Substitutions in a Minibinder Against a DUF2188 Domain-Containing Protein

The binder covers a surface made of one face of a helix, neighbouring strand residues and the C-terminal loop of its target, a DUF2188 domain-containing protein from Actinomycetes.

Target sequence: MTLPEQPSPYRPAAPADNPWHWRLEDASGAEVTLSGPDAEQYADVAFPSQGDAESWIGETWSALADLGVTHVTLFDVDREVYGPMSLSA

The binder has 88 residues and meets this surface with its first two helices.

Starting sequence: SGELRREYREALEQLERSAEQTERALRRFEEAIRRGAPEEEIEKARGELRVAALMVESQVKRVVRRFGEEAEPIVRPYLELALRYKNA

Structure prediction before any mutation:
Amino acid sequence: MTLPEQPSPYRPAAPADNPWHWRLEDASGAEVTLSGPDAEQYADVAFPSQGDAESWIGETWSALADLGVTHVTLFDVDREVYGPMSLSA
Amino acid sequence: SGELRREYREALEQLERSAEQTERALRRFEEAIRRGAPEEEIEKARGELRVAALMVESQVKRVVRRFGEEAEPIVRPYLELALRYKNA
Repeated sequence: MTLPEQPSPYRPAAPADNPWHWRLEDASGAEVTLSGPDAEQYADVAFPSQGDAESWIGETWSALADLGVTHVTLFDVDREVYGPMSLSA
Repeated sequence: SGELRREYREALEQLERSAEQTERALRRFEEAIRRGAPEEEIEKARGELRVAALMVESQVKRVVRRFGEEAEPIVRPYLELALRYKNA
């Protein structure tokens, strides 16, 4: 079954392909800013799905902990989904 | 060697701590369901359980890669826990 599609009078900007990201936090709850050659690969990463974001934390949590990240909070764009979750057991 | 043996013991201790985190996340998830919590709260608990399990799986893979296939029977219970919940 096909419904007719009505065109928009303006073309919205393409939605972000990677709306999921982690806020990387220290023990005080402040955001950790990662910079420099040893840390930049972990900065500003974003994902197309919740599953991809979750898998990434599973792979990288130890490296993030070495860089001073103790907690992570999951966001879908600006919506807090869950957290803070401790990277130390 | 002593250094390698210490490294192995520390990896297993970290793995055990991660398994305990996974079991705590499981209890929070089960309690949310039992309490009849809102769907959003249940889904948050489920997500935390998945991530905890993924961290366990990651450590199992690292232990086997670093210390060889002879570690597989020792870490198998952790792998089973992870596989049960990483897709919760």

Every structure and every effect on binding described here is a computed estimate, and none has been measured. Each mutant is made from the parent sequence, meaning the best design so far, and is compared with it.

1. Q: What happens to binding in the Arg50Gln mutant? A: It is predicted to fall sharply. Arg50, on binder helix 2, forms a salt bridge with Glu54 of the target helix. The shorter, neutral glutamine hardly reaches that residue, and binder Ser58 also loses its hydrogen bond to the backbone of target Gly58. The charge pair probably helps hold the two helices together.

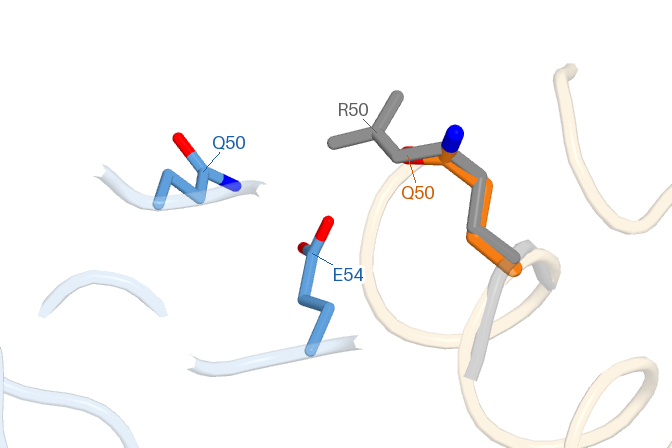
Arg50Gln beside target Gln50 and Glu54, with the old side chain in gray, the new one in orange and target residues in blue. In every panel, a dashed line is a polar contact in that particular model; only those that persist from model to model count as bonds in the text.

2. Q: How does Gln21Phe/Arg50His change binding? A: It severely erodes predicted binding. In the parent sequence, Gln21 on binder helix 1 hydrogen bonds to the backbone of target Ser86, and binder Arg50 pairs with target Glu54. The mutant cannot be placed reliably on the target. Losing the salt bridge may be explanation enough, so the effect of the phenylalanine remains unknown.

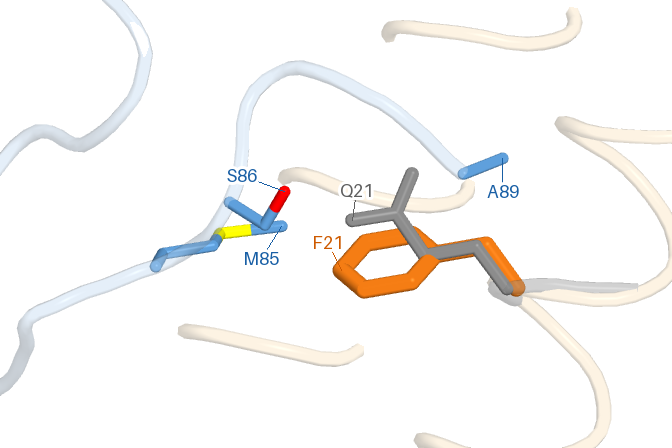
Gln21Phe, laid onto the parent's pose, near target Met85, Ser86 and Ala89.

3. Q: Is binding impaired by Gln59Phe? A: No, it is predicted to be roughly preserved. Gln59 on binder helix 2 rests against target Trp61, and phenylalanine does the same. An aromatic ring seems to add little here, and the parent sequence keeps its glutamine.

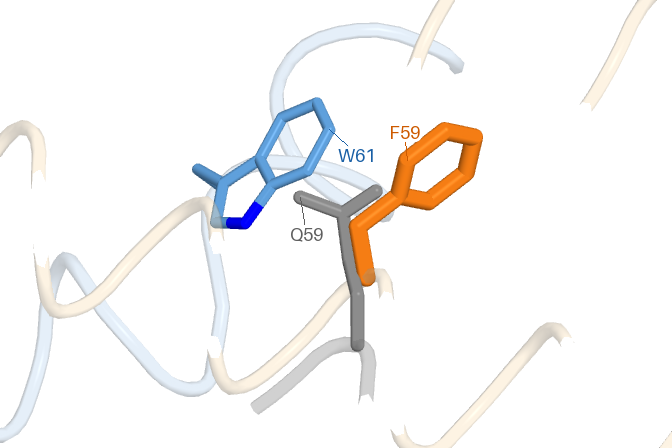
Gln59Phe next to target Trp61.

4. Q: Only mutants that improve binding fit the budget. Does Arg17Trp/Met55Phe qualify? A: It qualifies; predicted binding goes up. On binder helix 1, Arg17 touches only target Ala89, whereas tryptophan lies along the loop from Ser86 to Ala89. On helix 2, Met55 contacts target Trp61, whereas phenylalanine also reaches Ile57, Gly58 and Leu87. Nearby, binder Ser58 now touches and hydrogen bonds to target Trp61, and binder Arg62 meets target Ser62. The broad rings plausibly bury more surface, though neither can be credited alone. Both enter the parent sequence.

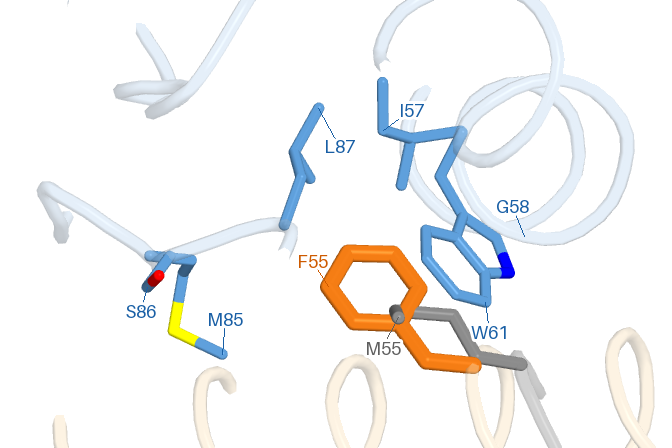
Met55Phe among target Ile57, Gly58, Trp61 and Leu87.

5. Q: What happens to binding if we go with Phe55Gly? A: Modelled binding gets much weaker. Binder Phe55 spans target Ile57, Gly58 and Trp61 in the helix and Leu87 in the loop. With glycine, no dependable complex emerges. Removing the side chain presumably leaves this hydrophobic patch unfilled, and glycine may also destabilize the binder's helix.

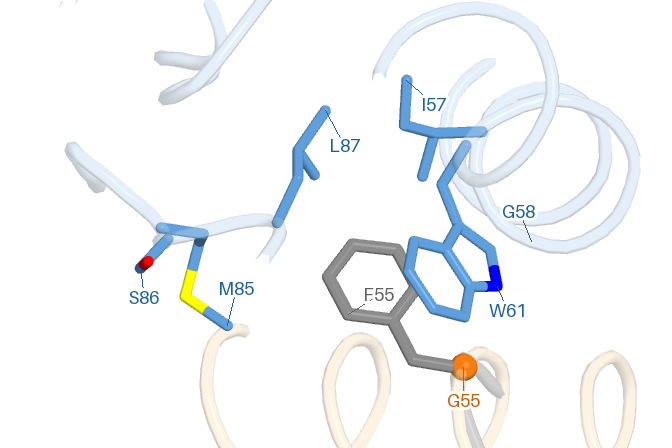
Phe55Gly, laid onto the parent's pose, with target Ile57, Gly58, Trp61 and Leu87.

6. Q: Tighter or looser binding after Gly47Ala/Ser58Arg? A: Much looser, by prediction. Both sites lie on binder helix 2, where the Gly47 backbone hydrogen bonds to target Tyr82 and Ser58 bonds to target Trp61. The mutant's placement is uncertain, so its contacts cannot be read. A methyl group might crowd the tyrosine, or arginine might be too bulky beside the tryptophan, but the two effects cannot be separated.

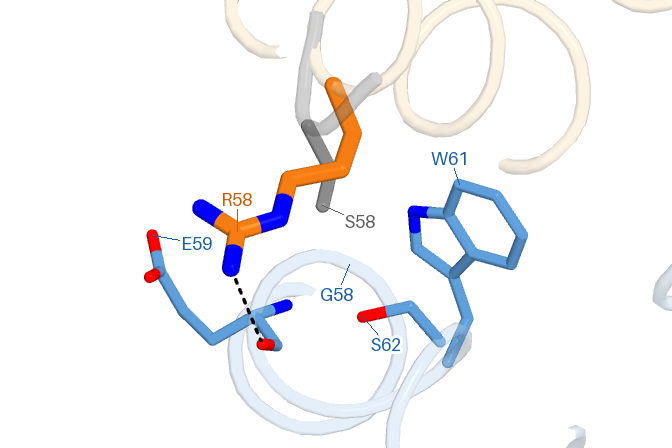
Ser58Arg with target Gly58, Glu59, Trp61 and Ser62.

7. Q: What happens to binding in the Trp17Leu/Gly47Asp mutant? A: It is expected to drop steeply. In the parent sequence, Trp17 covers the target's terminal loop and Gly47 bonds to target Tyr82, while the mutant has no trustworthy docked arrangement. Leucine offers less surface, and aspartate adds bulk and charge where the backbone approaches the target. Both mutants that replace Gly47 fare badly, which suggests a tight space, although neither changes it alone.

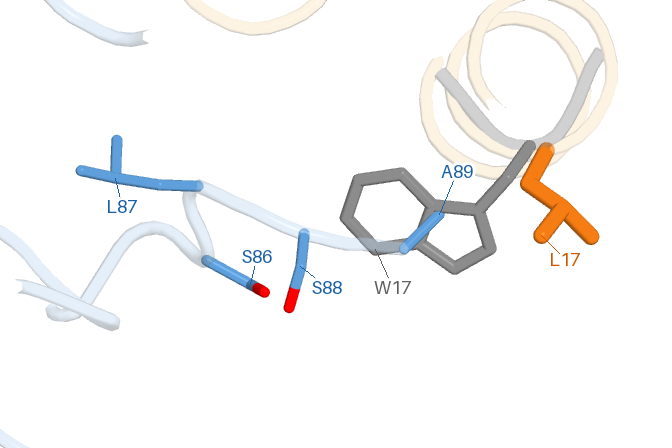
Trp17Leu along target Ser86, Leu87, Ser88 and Ala89.

8. Q: Briefly, how does Ser58Asp change binding? A: It boosts predicted binding. Like serine, aspartate at binder position 58 lies against target Trp61 and hydrogen bonds to it. On helix 1, binder Gln14 gains a hydrogen bond to the backbone of target Leu87 and a contact with Ser88. A carboxylate may be a better partner for the tryptophan's ring NH, and the binder may settle closer to the loop. Asp58 joins the parent sequence.

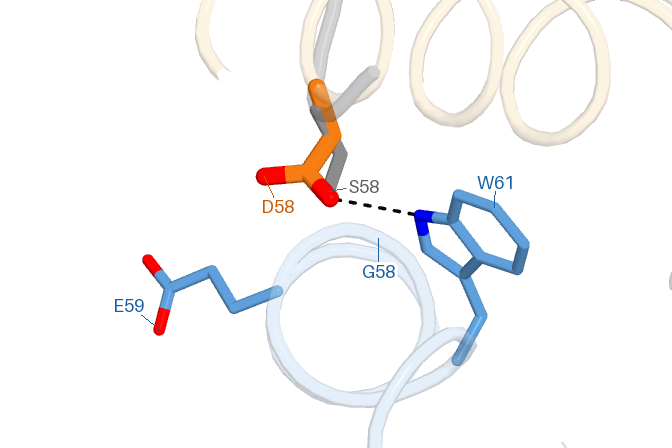
Ser58Asp with target Gly58, Glu59 and Trp61.

9. Q: Is binding impaired by Asp58Ile? A: Yes, it is predicted to be badly impaired. Isoleucine gives up the hydrogen bond and packing with target Trp61 and only grazes target Gly58 and Glu59. Binder Arg62 also leaves target Ser62. A branched, nonpolar side chain seems a poor fit at this partly polar site.

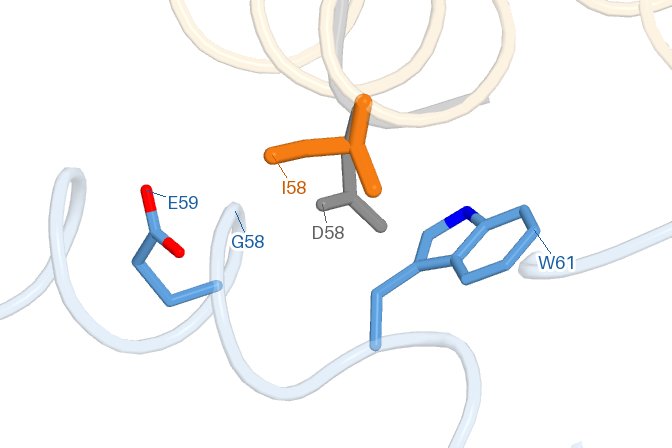
Asp58Ile with target Gly58, Glu59 and Trp61.

10. Q: If only improved binding earns a place, does Arg62Tyr qualify? A: It doesn't; computed binding is about flat. Arg62 on binder helix 2 touches target Ser62, while tyrosine finds no lasting partner. That contact appears to contribute little, and the parent sequence is unchanged.

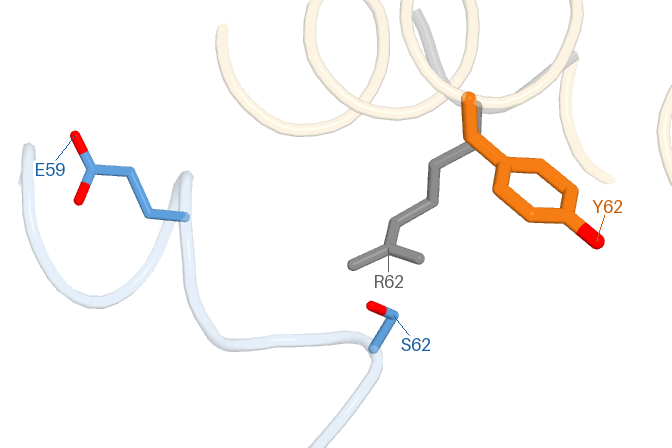
Arg62Tyr near target Glu59 and Ser62.

11. Q: What happens to binding if we go with Trp17Asn? A: Predicted binding gets weaker. Binder Trp17 covers target Ser86 through Ala89, but the small, polar asparagine merely brushes Ala89. Binder Gln14 loses its hold on target Leu87 and Ser88, and binder Arg62 parts from target Ser62. This single substitution suggests that the large ring both packs against the loop and steadies other contacts.

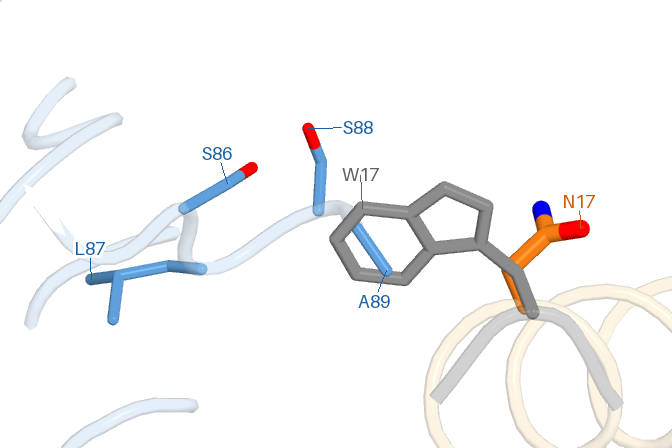
Trp17Asn along target Ser86, Leu87, Ser88 and Ala89.

12. Q: Tighter or looser binding after Asp58Gly/Gln59Ile? A: Neither, really, in the prediction. The new glycine loses aspartate's bond to target Trp61 and scarcely meets target Gly58, while isoleucine keeps glutamine's contact with Trp61. Binder Gln14, Trp17 and Ser18 now also reach that tryptophan, though Gln14 leaves the target loop and binder Glu40 loses a salt bridge with target Arg79. Glycine may leave room for helix 1 to pack in compensation. Neither substitution is carried forward.

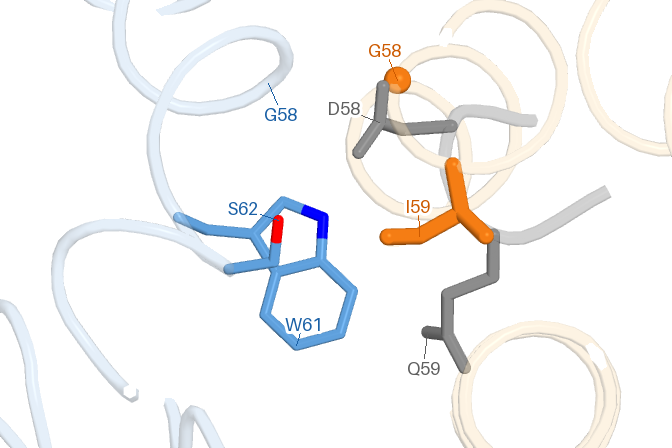
Asp58Gly/Gln59Ile with target Gly58, Trp61 and Ser62.

13. Q: What happens to binding in the Glu48Leu mutant? A: It is predicted to go down a great deal. Glu48 on binder helix 2 lies against target Tyr82 and Met85 and hydrogen bonds to the backbone of Gly83. Leucine keeps the packing but cannot make the bond. Binder Val51 also trades target Trp22 for Tyr82, and binder Phe55 picks up target Met85. The lost bond and shifted packing may matter together, but they do not clearly explain so large a drop.

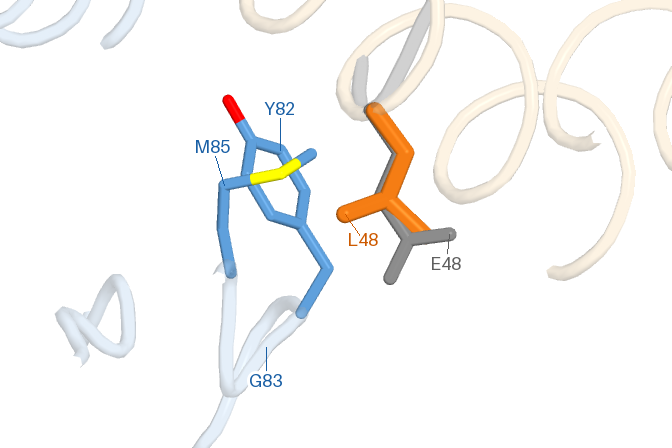
Glu48Leu with target Tyr82, Gly83 and Met85.

14. Q: In short, how does Phe55Ile change binding? A: It leaves modelled binding about as is. Isoleucine retains target Ile57 and Trp61 but lacks phenylalanine's reach to Gly58 and Leu87, and the salt bridge from binder Glu40 to target Arg79 disappears. A smaller hydrophobic side chain apparently covers enough of the patch. The parent sequence retains Phe55.

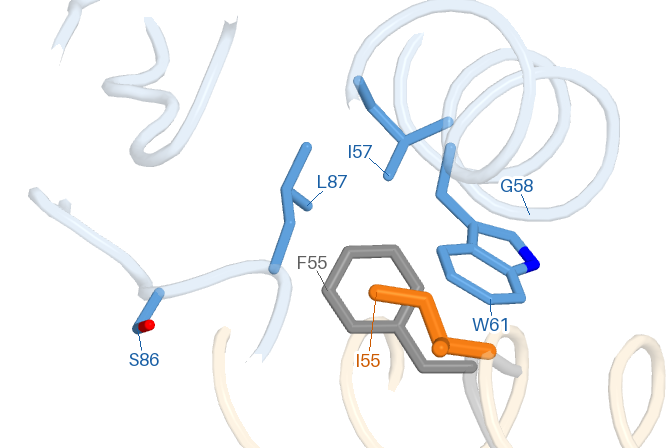
Phe55Ile among target Ile57, Gly58, Trp61 and Leu87.

15. Q: Is binding impaired by Lys44His/Glu48Trp? A: No, it is expected to hold roughly steady. Lys44 on binder helix 2 contacts target Val81 and Tyr82, while histidine keeps only Val81 and hydrogen bonds to its backbone. Tryptophan loses the glutamate's bond to target Gly83 but spreads across Tyr82, Gly83 and Met85. Either the broader packing or the histidine's bond might supply what Glu48Leu lacks. The pair is not adopted.

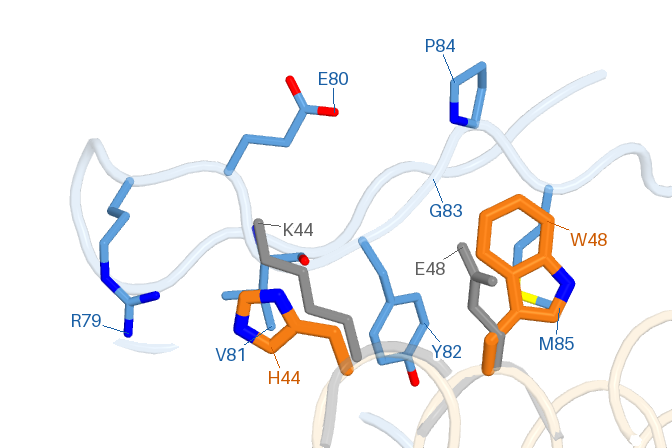
Lys44His/Glu48Trp along the target stretch from Arg79 to Met85.

16. Q: The budget covers only gains in binding. Does Phe55Gln/Arg62Asn qualify? A: It doesn't; predicted binding falls markedly. Glutamine still touches target Trp61 and hydrogen bonds to the Leu87 backbone, but loses Ile57 and Gly58. Asparagine drops the contact with target Ser62, and binder Glu48 loses its bond to target Gly83. Since Arg62Tyr is tolerated, the likelier cause is a polar amide in the hydrophobic patch, though it is not tested alone.

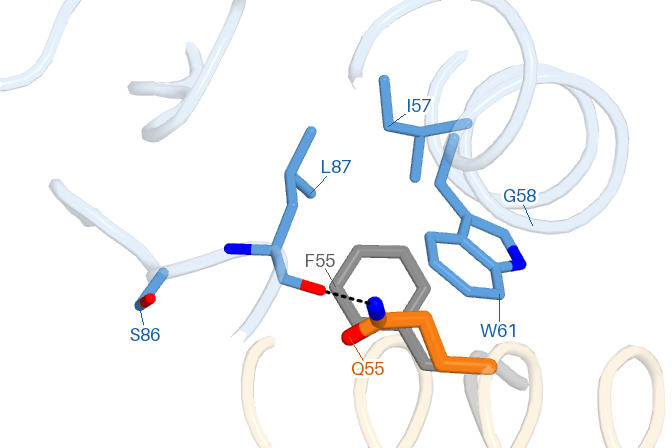
Phe55Gln among target Ile57, Gly58, Trp61 and Leu87.

17. Q: What happens to binding if we go with Phe55Leu? A: Nothing much; it is computed to be roughly unchanged. Of phenylalanine's partners, leucine keeps only target Trp61, and binder Glu48 again loses its bond to target Gly83. Hydrophobic bulk at binder position 55 seems to matter more than exact shape, and the Glu48 bond looks dispensable in this setting. Phe55 stays.

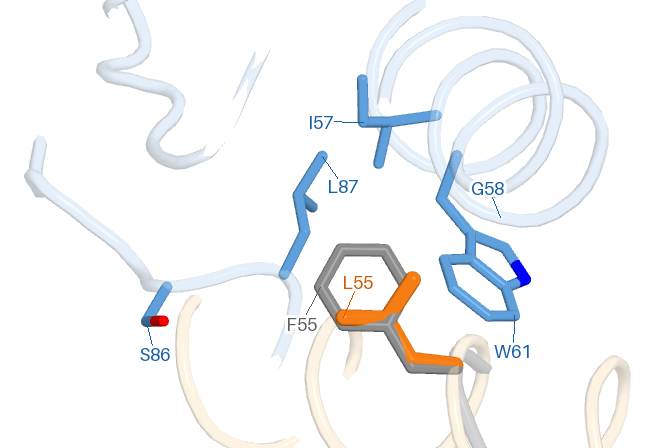
Phe55Leu among target Ile57, Gly58, Trp61 and Leu87.

The best design overall is mutant 8, which carries Arg17Trp/Met55Phe/Ser58Asp. It is predicted to bind far better than the starting sequence, and its interface is modelled with confidence.

Final sequence: SGELRREYREALEQLEWSAEQTERALRRFEEAIRRGAPEEEIEKARGELRVAALFVEDQVKRVVRRFGEEAEPIVRPYLELALRYKNA

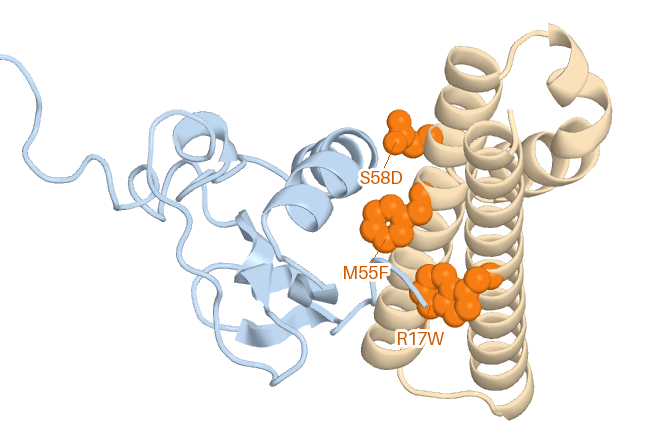
The whole final complex, with the target in pale blue, the binder in pale orange and the side chains of Arg17Trp/Met55Phe/Ser58Asp as orange spheres.

Against this target, the predictions favor a binder that grips both the helix and the terminal loop. Binder position 55 needs a sizeable hydrophobic side chain against target Trp61, with phenylalanine, isoleucine and leucine serving about equally. Position 17 does best with tryptophan spread along the loop, and position 50 with arginine paired to target Glu54. Position 58 favors a small hydrogen bond acceptor, aspartate ahead of serine. Near target Tyr82, the safest binder residues are Gly47 and Glu48, although Trp48 is tolerated alongside His44. Binder positions 59 and 62 appear more forgiving.

The predictions argue against glycine at binder position 55, asparagine at 17, isoleucine at 58, leucine at 48 and loss of the positive charge at 50. A polar side chain at 55 and anything larger than glycine at 47 also look risky, though that evidence comes only from paired substitutions.